The target was a response regulator from Saccharicrinis aurantiacus, possibly a single domain of it: MNNSIGILYVDDEPINLQLFKINLGNKYNIFTANSGSNALEVLAQFKKQINVIVSDFRMPKMNGIELINTAKLKYPSINCYMLTGFDTNKEIDEAIDKGTLNKCFRKPFNMVEIDYEMKAIGGSV

The starting design was a minibinder of 64 residues: MTLAEERRAALDEFVREAGDLSILDIEDRGDVTYATVRYGPEQRVLVLMAYQHDGDTIISLEPN

Predicted structure:
């Protein structure tokens, strides 16, 4: 039982949103968005409930790094993760080095890795 | 209900709820059930995997 952790998952592919919600909705409070701009709207509306952003990198108009940078400026304490099907690139590596991005997960997502990261967020000690 | 039956049931429910998927084929291979599905107006063919993790049945896309 972990209803206190709210995860906003962002991906422009509808099936990925559905998969994330069905797989993690039993454990976490899942919000979804289909674009960077939609994600910022959801975040503004549910800011007290959303503790974590997990975003795909490649999205039209606003990629996942641009989204995370924007969200961190407005909500500095939010925990940000990337979920990508490919190896990292320069933008992702720089975001990790700066601490803007906590970690980059690989597609298909691994429940063990996600649970480990969420446990670390929920337990400060 | 067996673990294989739970994986099958989860895949069937996911396909039903998604609304734009249809199962073309389904096969159990050990602890994983694979479903070949047709998705969306573009009629893409995708493979879903269903497996158990920590008492839950998880559905993911098969990697390339």
């Amino acid at each position: 039982m972990n209803n206190s952790i709210g995860i906003l998952y962002v991906d422009d592919e509808p099936i990925n949103l559905q998969l994330f919600k069905i797989n993690l909705g039993n454990k976490y409070n899942i919000f979804t968005a289909n674009s960077g701009s939609n994600a910022l709207e959801v975040l503004a509306q549910f800011k007290k409930q959303i503790n974590v952003i997990v975003s795909d990198f490649r999205m039209p108009k606003m990629n996942g790094i641009e989204l995370i940078n924007t969200a961190k400026l407005k909500y500095p304490s939010i925990n940000c993760y990337m979920l990508t099907g490919f190896d990292t690139n320069k933008e992702i590596d720089e975001a990790i080095d700066k601490g803007t991005l906590n970690k980059c997960f690989r597609k298909p997502f691994n429940m063990v890795e996600i649970d480990y990261e969420m446990k670390a967020i929920g337990g400060s000690v | 209900m067996t673990l294989a039956e739970e994986r099958r049931a989860a895949l069937d429910e996911f396909v039903r709820e998604a609304g734009d998927l249809s199962i073309l084929d389904i096969e159990d291979r050990g602890d994983v059930t694979y479903a070949t599905v047709r998705y969306g107006p573009e009629q893409r063919v995708l493979v879903l995997m269903a497996y158990q993790h920590d008492g839950d049945t998880i559905i993911s896309l098969e990697p390339n």

The site on the target had two main parts. One was a helix presenting hydrophobic Ile15, Leu19 and Ile22 among polar Asn16, Gln18 and Asn23, with acidic Glu13 just before it. The other was a largely hydrophobic patch formed by Pro108 and Phe109 in a loop and Met111 in the following helix. The binder met this surface mainly with its strands and first helix. All structures and changes in binding described here were computed, not measured.

## Round 1: F14Y

Next to the starting design, the F14Y variant was predicted to bind better. In the binder's first helix, Phe14 had rested against target Gln18, Leu19 and Ile22. Tyr14 kept the two hydrophobic contacts and formed a hydrogen bond to Gln18. Tyrosine plausibly suited this boundary between polar and nonpolar surface because it adds a hydroxyl without giving up the ring.

Other shifts may have contributed. Binder Tyr51 gained a hydrogen bond to the backbone of target Phe109, and binder Leu61 reached target Glu13 and Asn16. Meanwhile, binder Tyr39 lost its hydrogen bond to the backbone of target Ile15, and binder Ile58 lost contact with target Asn23. The variant became the current lead.

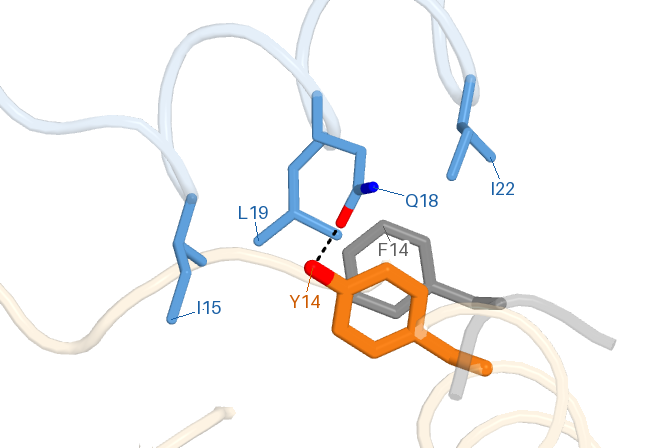
F14Y beside target Ile15, Gln18, Leu19 and Ile22, with the old side chain gray, the new one orange and target residues blue. In every panel, a dashed line is a polar contact in that particular model; only those that persist from model to model count as bonds in the text.

## Round 2: I58M

I58M made the binder's predicted binding worse than the current lead's. Ile58, on the binder's fourth strand, lay against target Phe109 and Met111. Met58 kept both and added target Asn23, while binder His53 gained a hydrogen bond to the backbone of target Val112. These gains did not explain the decline, though the stiffer, branched isoleucine may have fitted the patch better. Ile58 stayed.

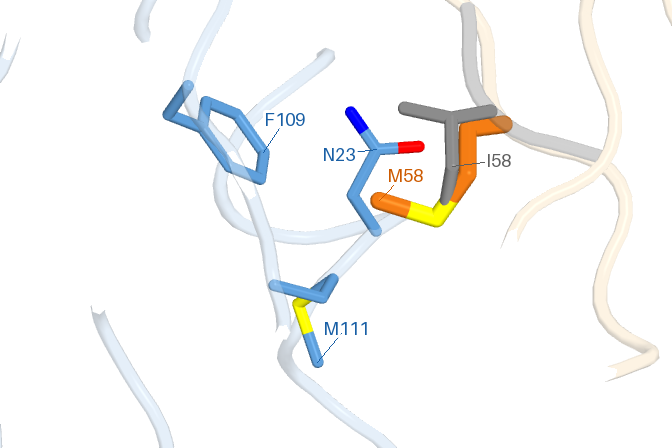
I58M with target Asn23, Phe109 and Met111.

## Round 3: N64F

The binder carrying N64F was predicted to underperform the current lead. Asn64, the binder's last residue, only grazed target Phe86, and Phe64 found no lasting partner. An aromatic pairing might look attractive here, but a chain end is often too mobile to hold a ring in place. The edit was dropped.

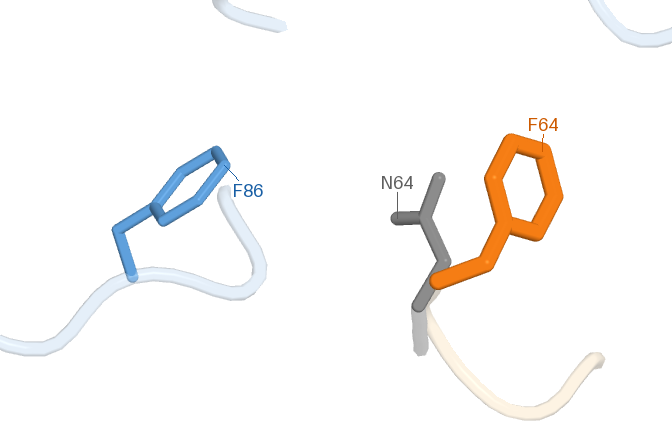
N64F with target Phe86.

## Round 4: L48Y

Compared with the current lead, the L48Y variant was predicted to bind far worse. Leu48, on the binder's third strand, made only glancing contact with target Ile15 and Leu19. With tyrosine there, the binder could not be placed reliably on the target, leaving no new contacts to interpret. Leucine may have supported the binder's own packing in a space unsuited to a large ring, and it was retained.

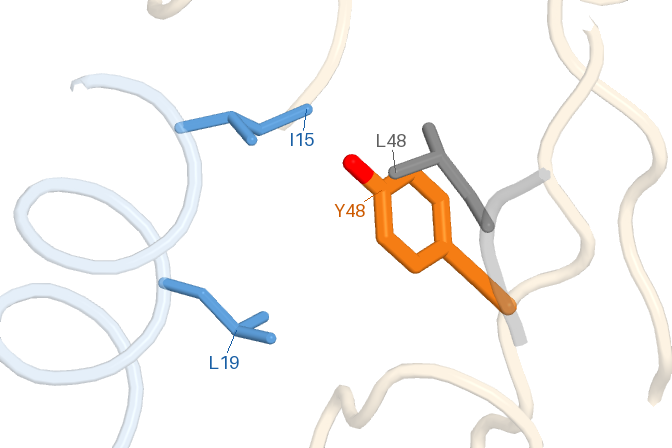
L48Y with target Ile15 and Leu19.

## Round 5: L48D

L48D left modelled binding far weaker than that of the current lead. In place of binder Leu48's light contacts with target Ile15 and Leu19, there was no trustworthy arrangement of the complex. Aspartate is much smaller than tyrosine, so excess bulk could not explain both results. The position more likely needed leucine's shape and nonpolar character together, and the edit was rejected.

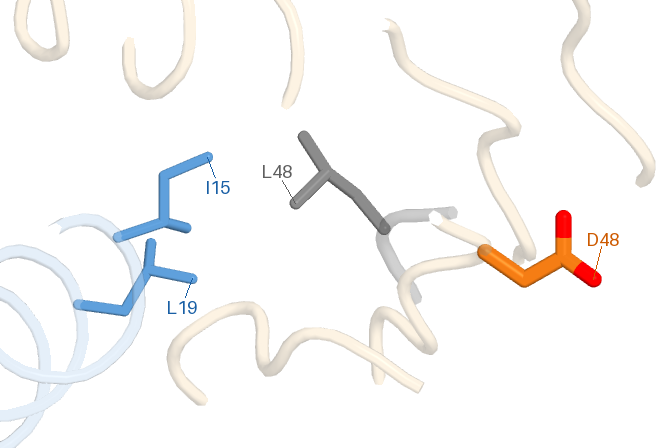
L48D laid onto the earlier design's pose, with target Ile15 and Leu19.

## Round 6: I59M

With I59M, the binder outperformed the current lead in predicted binding. On the binder's fourth strand, both Ile59 and Met59 pressed against target Leu19 and made a backbone hydrogen bond to target Asn23. Elsewhere, binder Leu46 lost contact with target Ile15. The contacts therefore offered no clear explanation, although flexible methionine may have settled more comfortably against Leu19. I59M joined F14Y in the current lead.

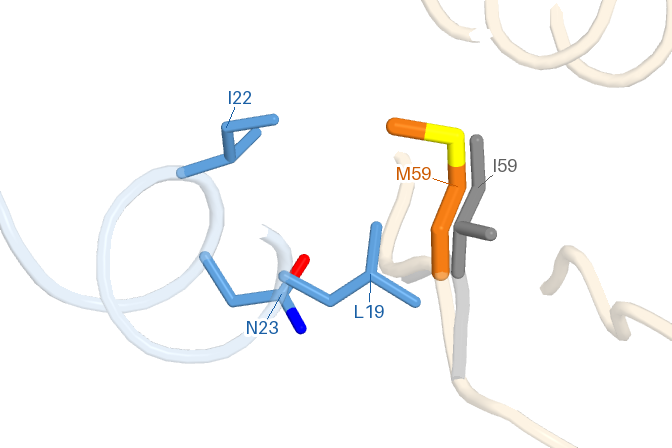
I59M with target Leu19, Ile22 and Asn23.

## Round 7: S60Q

The S60Q variant was expected to bind about as well as the current lead. Ser60, on the binder's fourth strand, just brushed target Leu19 and Pro108. The longer Gln60 lay against target Pro108 and Phe109 and hydrogen-bonded to the latter's backbone. The cost of ordering and desolvating a polar side chain may have offset these contacts. Ser60 was kept.

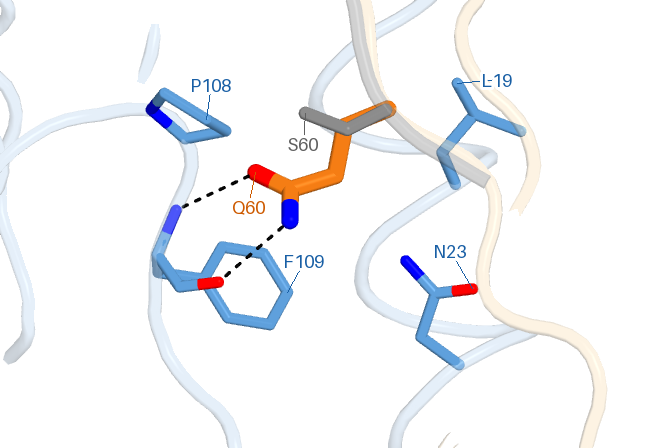
S60Q with target Leu19, Asn23, Pro108 and Phe109.

## Round 8: L48S

L48S made computed binding far worse than the current lead's. Binder Leu48 had lightly touched target Ile15 and Leu19, whereas the serine variant gave no dependable complex. An aromatic, a charged and a small polar replacement had now fared alike, strengthening the inference that leucine had a structural role. The current lead was unchanged.

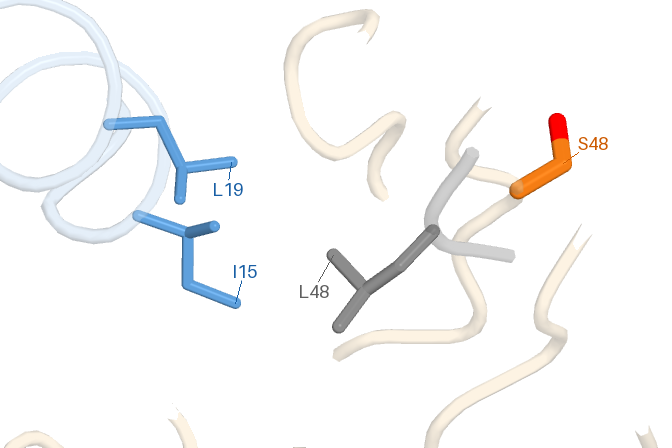
L48S laid onto the earlier design's pose, with target Ile15 and Leu19.

## Round 9: R44F

The binder carrying R44F fell short of the current lead in predicted binding. Arg44, on the binder's third strand, formed a salt bridge with target Glu13, while Phe44 made no persistent target contact. A neutral ring cannot replace arginine's positive charge or hydrogen bond donors, so losing that pairing was the likely cause. Arg44 remained.

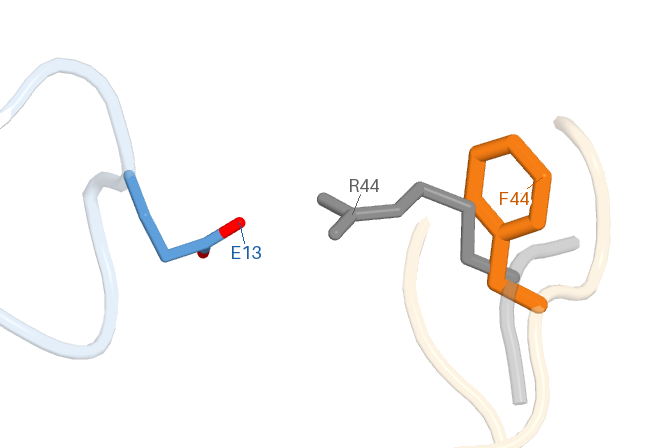
R44F with target Glu13.

## Round 10: L61Y

Next to the current lead, the L61Y variant was predicted to bind far worse. Leu61, on the binder's fourth strand, sat against target Glu13, Ile15 and Asn16, around the start of the helix. With Tyr61, the binding arrangement became uncertain. The longer, rigid side chain may have crowded this spot, and the edit was discarded.

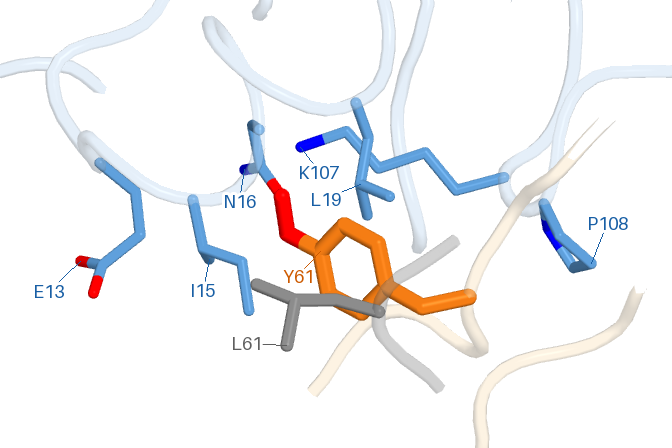
L61Y with target Glu13, Ile15, Asn16, Leu19, Lys107 and Pro108.

## Round 11: Y51W

Y51W improved predicted binding over the current lead. Tyr51, on the binder's third strand, had hydrogen-bonded to the backbone of target Phe109. Trp51 gave up that bond and rested on target Pro108. Aromatic faces often pair well with proline rings, so the broad indole plausibly offered more than the hydroxyl had. The current lead now carried F14Y/Y51W/I59M.

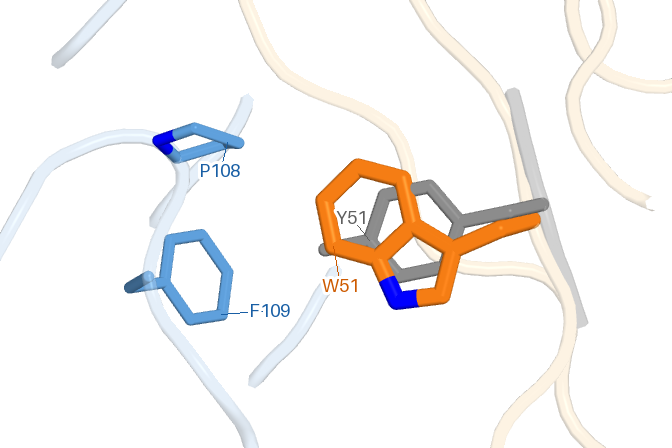
Y51W with target Pro108 and Phe109.

## Round 12: S22T

With S22T, the binder roughly matched the current lead in modelled binding. Neither Ser22 nor Thr22, on the binder's first strand, consistently touched the target. The added methyl group apparently had nothing to engage, and the edit was not carried forward.

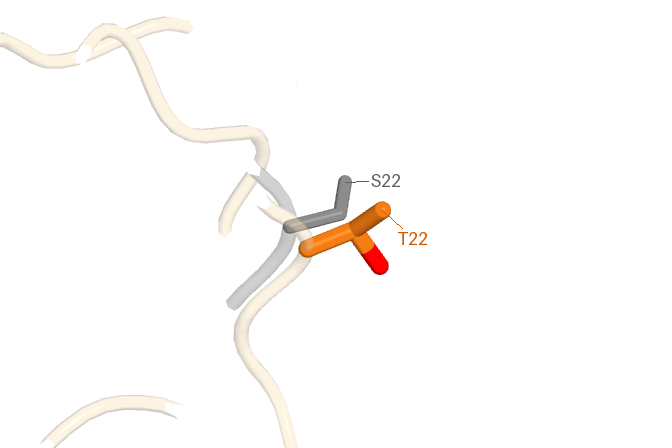
S22T, with no target residue close enough to be drawn.

## Round 13: Q43E

Beside the current lead, the Q43E variant was predicted to bind about equally well. Binder Gln43, on the third strand, had no stable target contact, and neither did Glu43. Although it neighboured binder Arg44, the new negative charge seemed to matter little, perhaps because adjacent strand residues usually point opposite ways. Gln43 stayed.

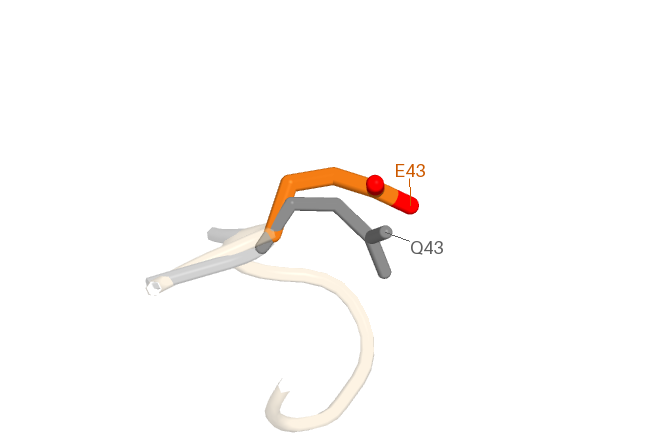
Q43E, with no target residue near enough to appear.

## Round 14: L61E

L61E weakened predicted binding relative to the current lead. At this stage binder Leu61 lay against target Glu13 and Ile15. Glu61 traded those contacts for a hydrogen bond to target Asn16, while binder Leu46 regained contact with target Ile15. Lost hydrophobic packing and a like charge near Glu13 probably outweighed the gains. Together with the tyrosine result, this suggested a need for a medium-sized nonpolar side chain, and Leu61 was kept.

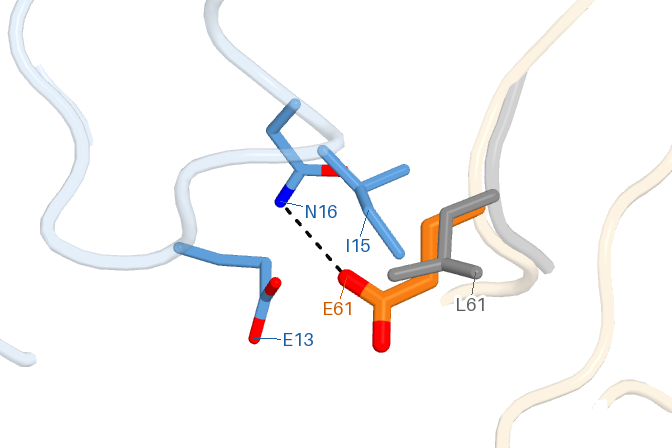
L61E with target Glu13, Ile15 and Asn16.

## Round 15: R44Y

The binder carrying R44Y was predicted to underperform the current lead by a wide margin. The edit removed the binder's charged partner for target Glu13, and no reliable complex emerged. This agreed with the phenylalanine result in pointing to the salt bridge, but the contacts did not explain why tyrosine cost more. The edit was dropped.

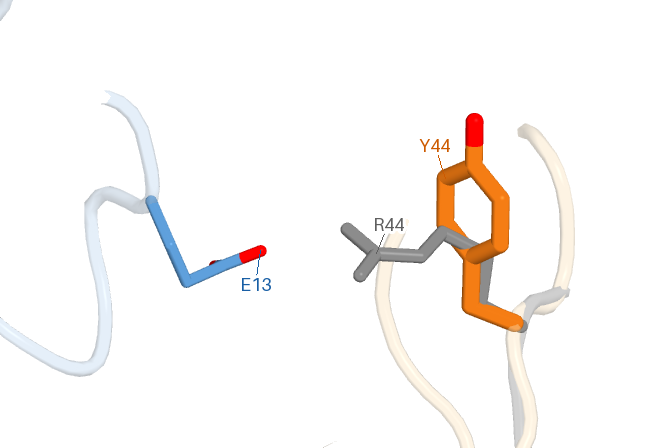
R44Y laid onto the earlier design's pose, with target Glu13.

## Round 16: D54E

Against the current lead, the D54E variant showed about the same computed binding. Asp54, in a binder loop, had formed a salt bridge with target Lys27 in the starting design, but by now had no lasting target contact. The extra reach of Glu54 did not establish one, and Asp54 was retained.

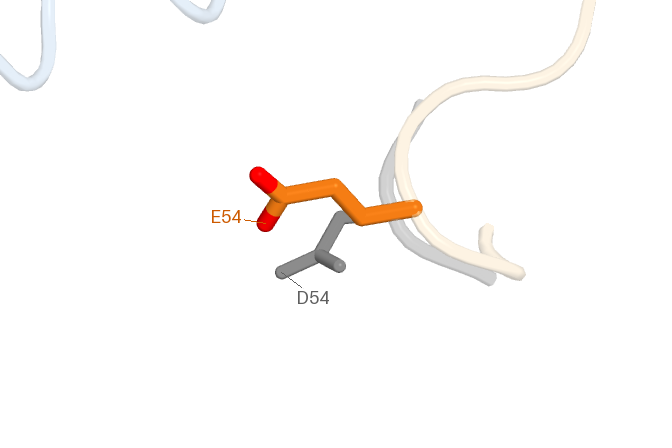
D54E, with no target residue close enough to be drawn.

## Round 17: D20A

D20A made no appreciable difference to the current lead's predicted binding. Neither Asp20 nor Ala20, in a binder loop, held a contact with the target, suggesting that this charge was dispensable. The edit was not adopted.

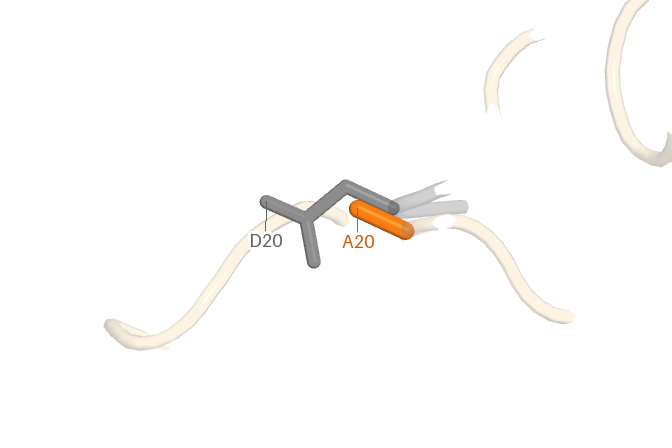
D20A, with no target residue near enough to appear.

## Round 18: R44P

With R44P, the binder fell far below the current lead in predicted binding. Binder Arg44 had paired with target Glu13, whereas the proline variant could not be positioned with confidence. Besides removing the charge, proline restricts the backbone and lacks an amide hydrogen, so it may also have distorted the third strand. Arg44 was kept.

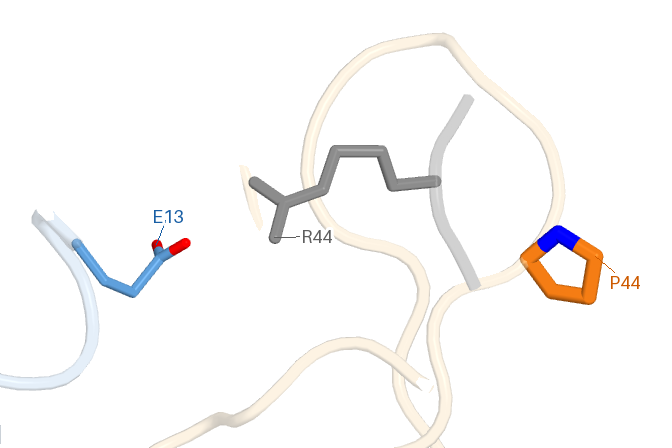
R44P laid onto the earlier design's pose, with target Glu13.

## The final design and what the target favored

The best design carried F14Y/Y51W/I59M and was predicted to bind far better than the start, with a confidently modelled interface.

Its sequence was: MTLAEERRAALDEYVREAGDLSILDIEDRGDVTYATVRYGPEQRVLVLMAWQHDGDTIMSLEPN

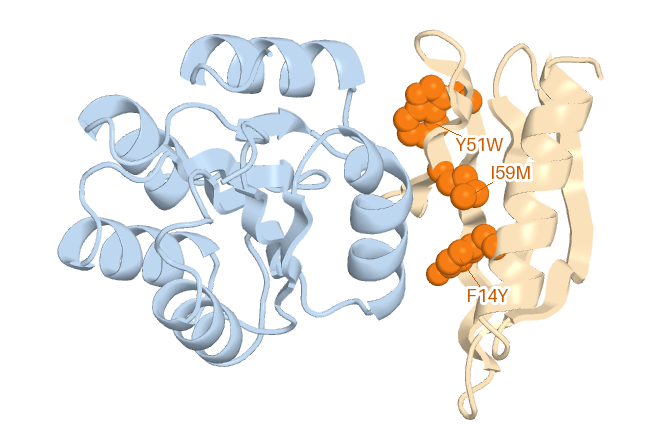
The whole final complex, with the target pale blue, the binder pale orange and side chains that differ from the start as orange spheres.

Along the target's helix, the predictions favored hydrophobic cover with well-placed polar groups. Binder Tyr14 covered target Ile15, Leu19 and Ile22 while hydrogen-bonding to Gln18, and binder Tyr39 also rested on Ile15. Methionine was preferred to isoleucine at binder position 59, against target Leu19, with the backbone hydrogen bond to Asn23 preserved. Near target Glu13, the preferred binder residues were positively charged Arg44 and nonpolar Leu61.

On the second patch, the predictions favored a broad aromatic at binder position 51 against target Pro108, which binder Met49 and Pro63 also touched. Branched Ile58 on the binder suited target Phe109 and Met111, with binder His53 adding cover on the latter.

The predictions argued against aromatic or proline replacements for binder Arg44, bulk or negative charge at position 61, methionine at 58 and phenylalanine at 64. They also strongly favored keeping binder Leu48 despite its slight target contact. Edits away from the interface changed little, and extra contacts alone did not guarantee better predicted binding.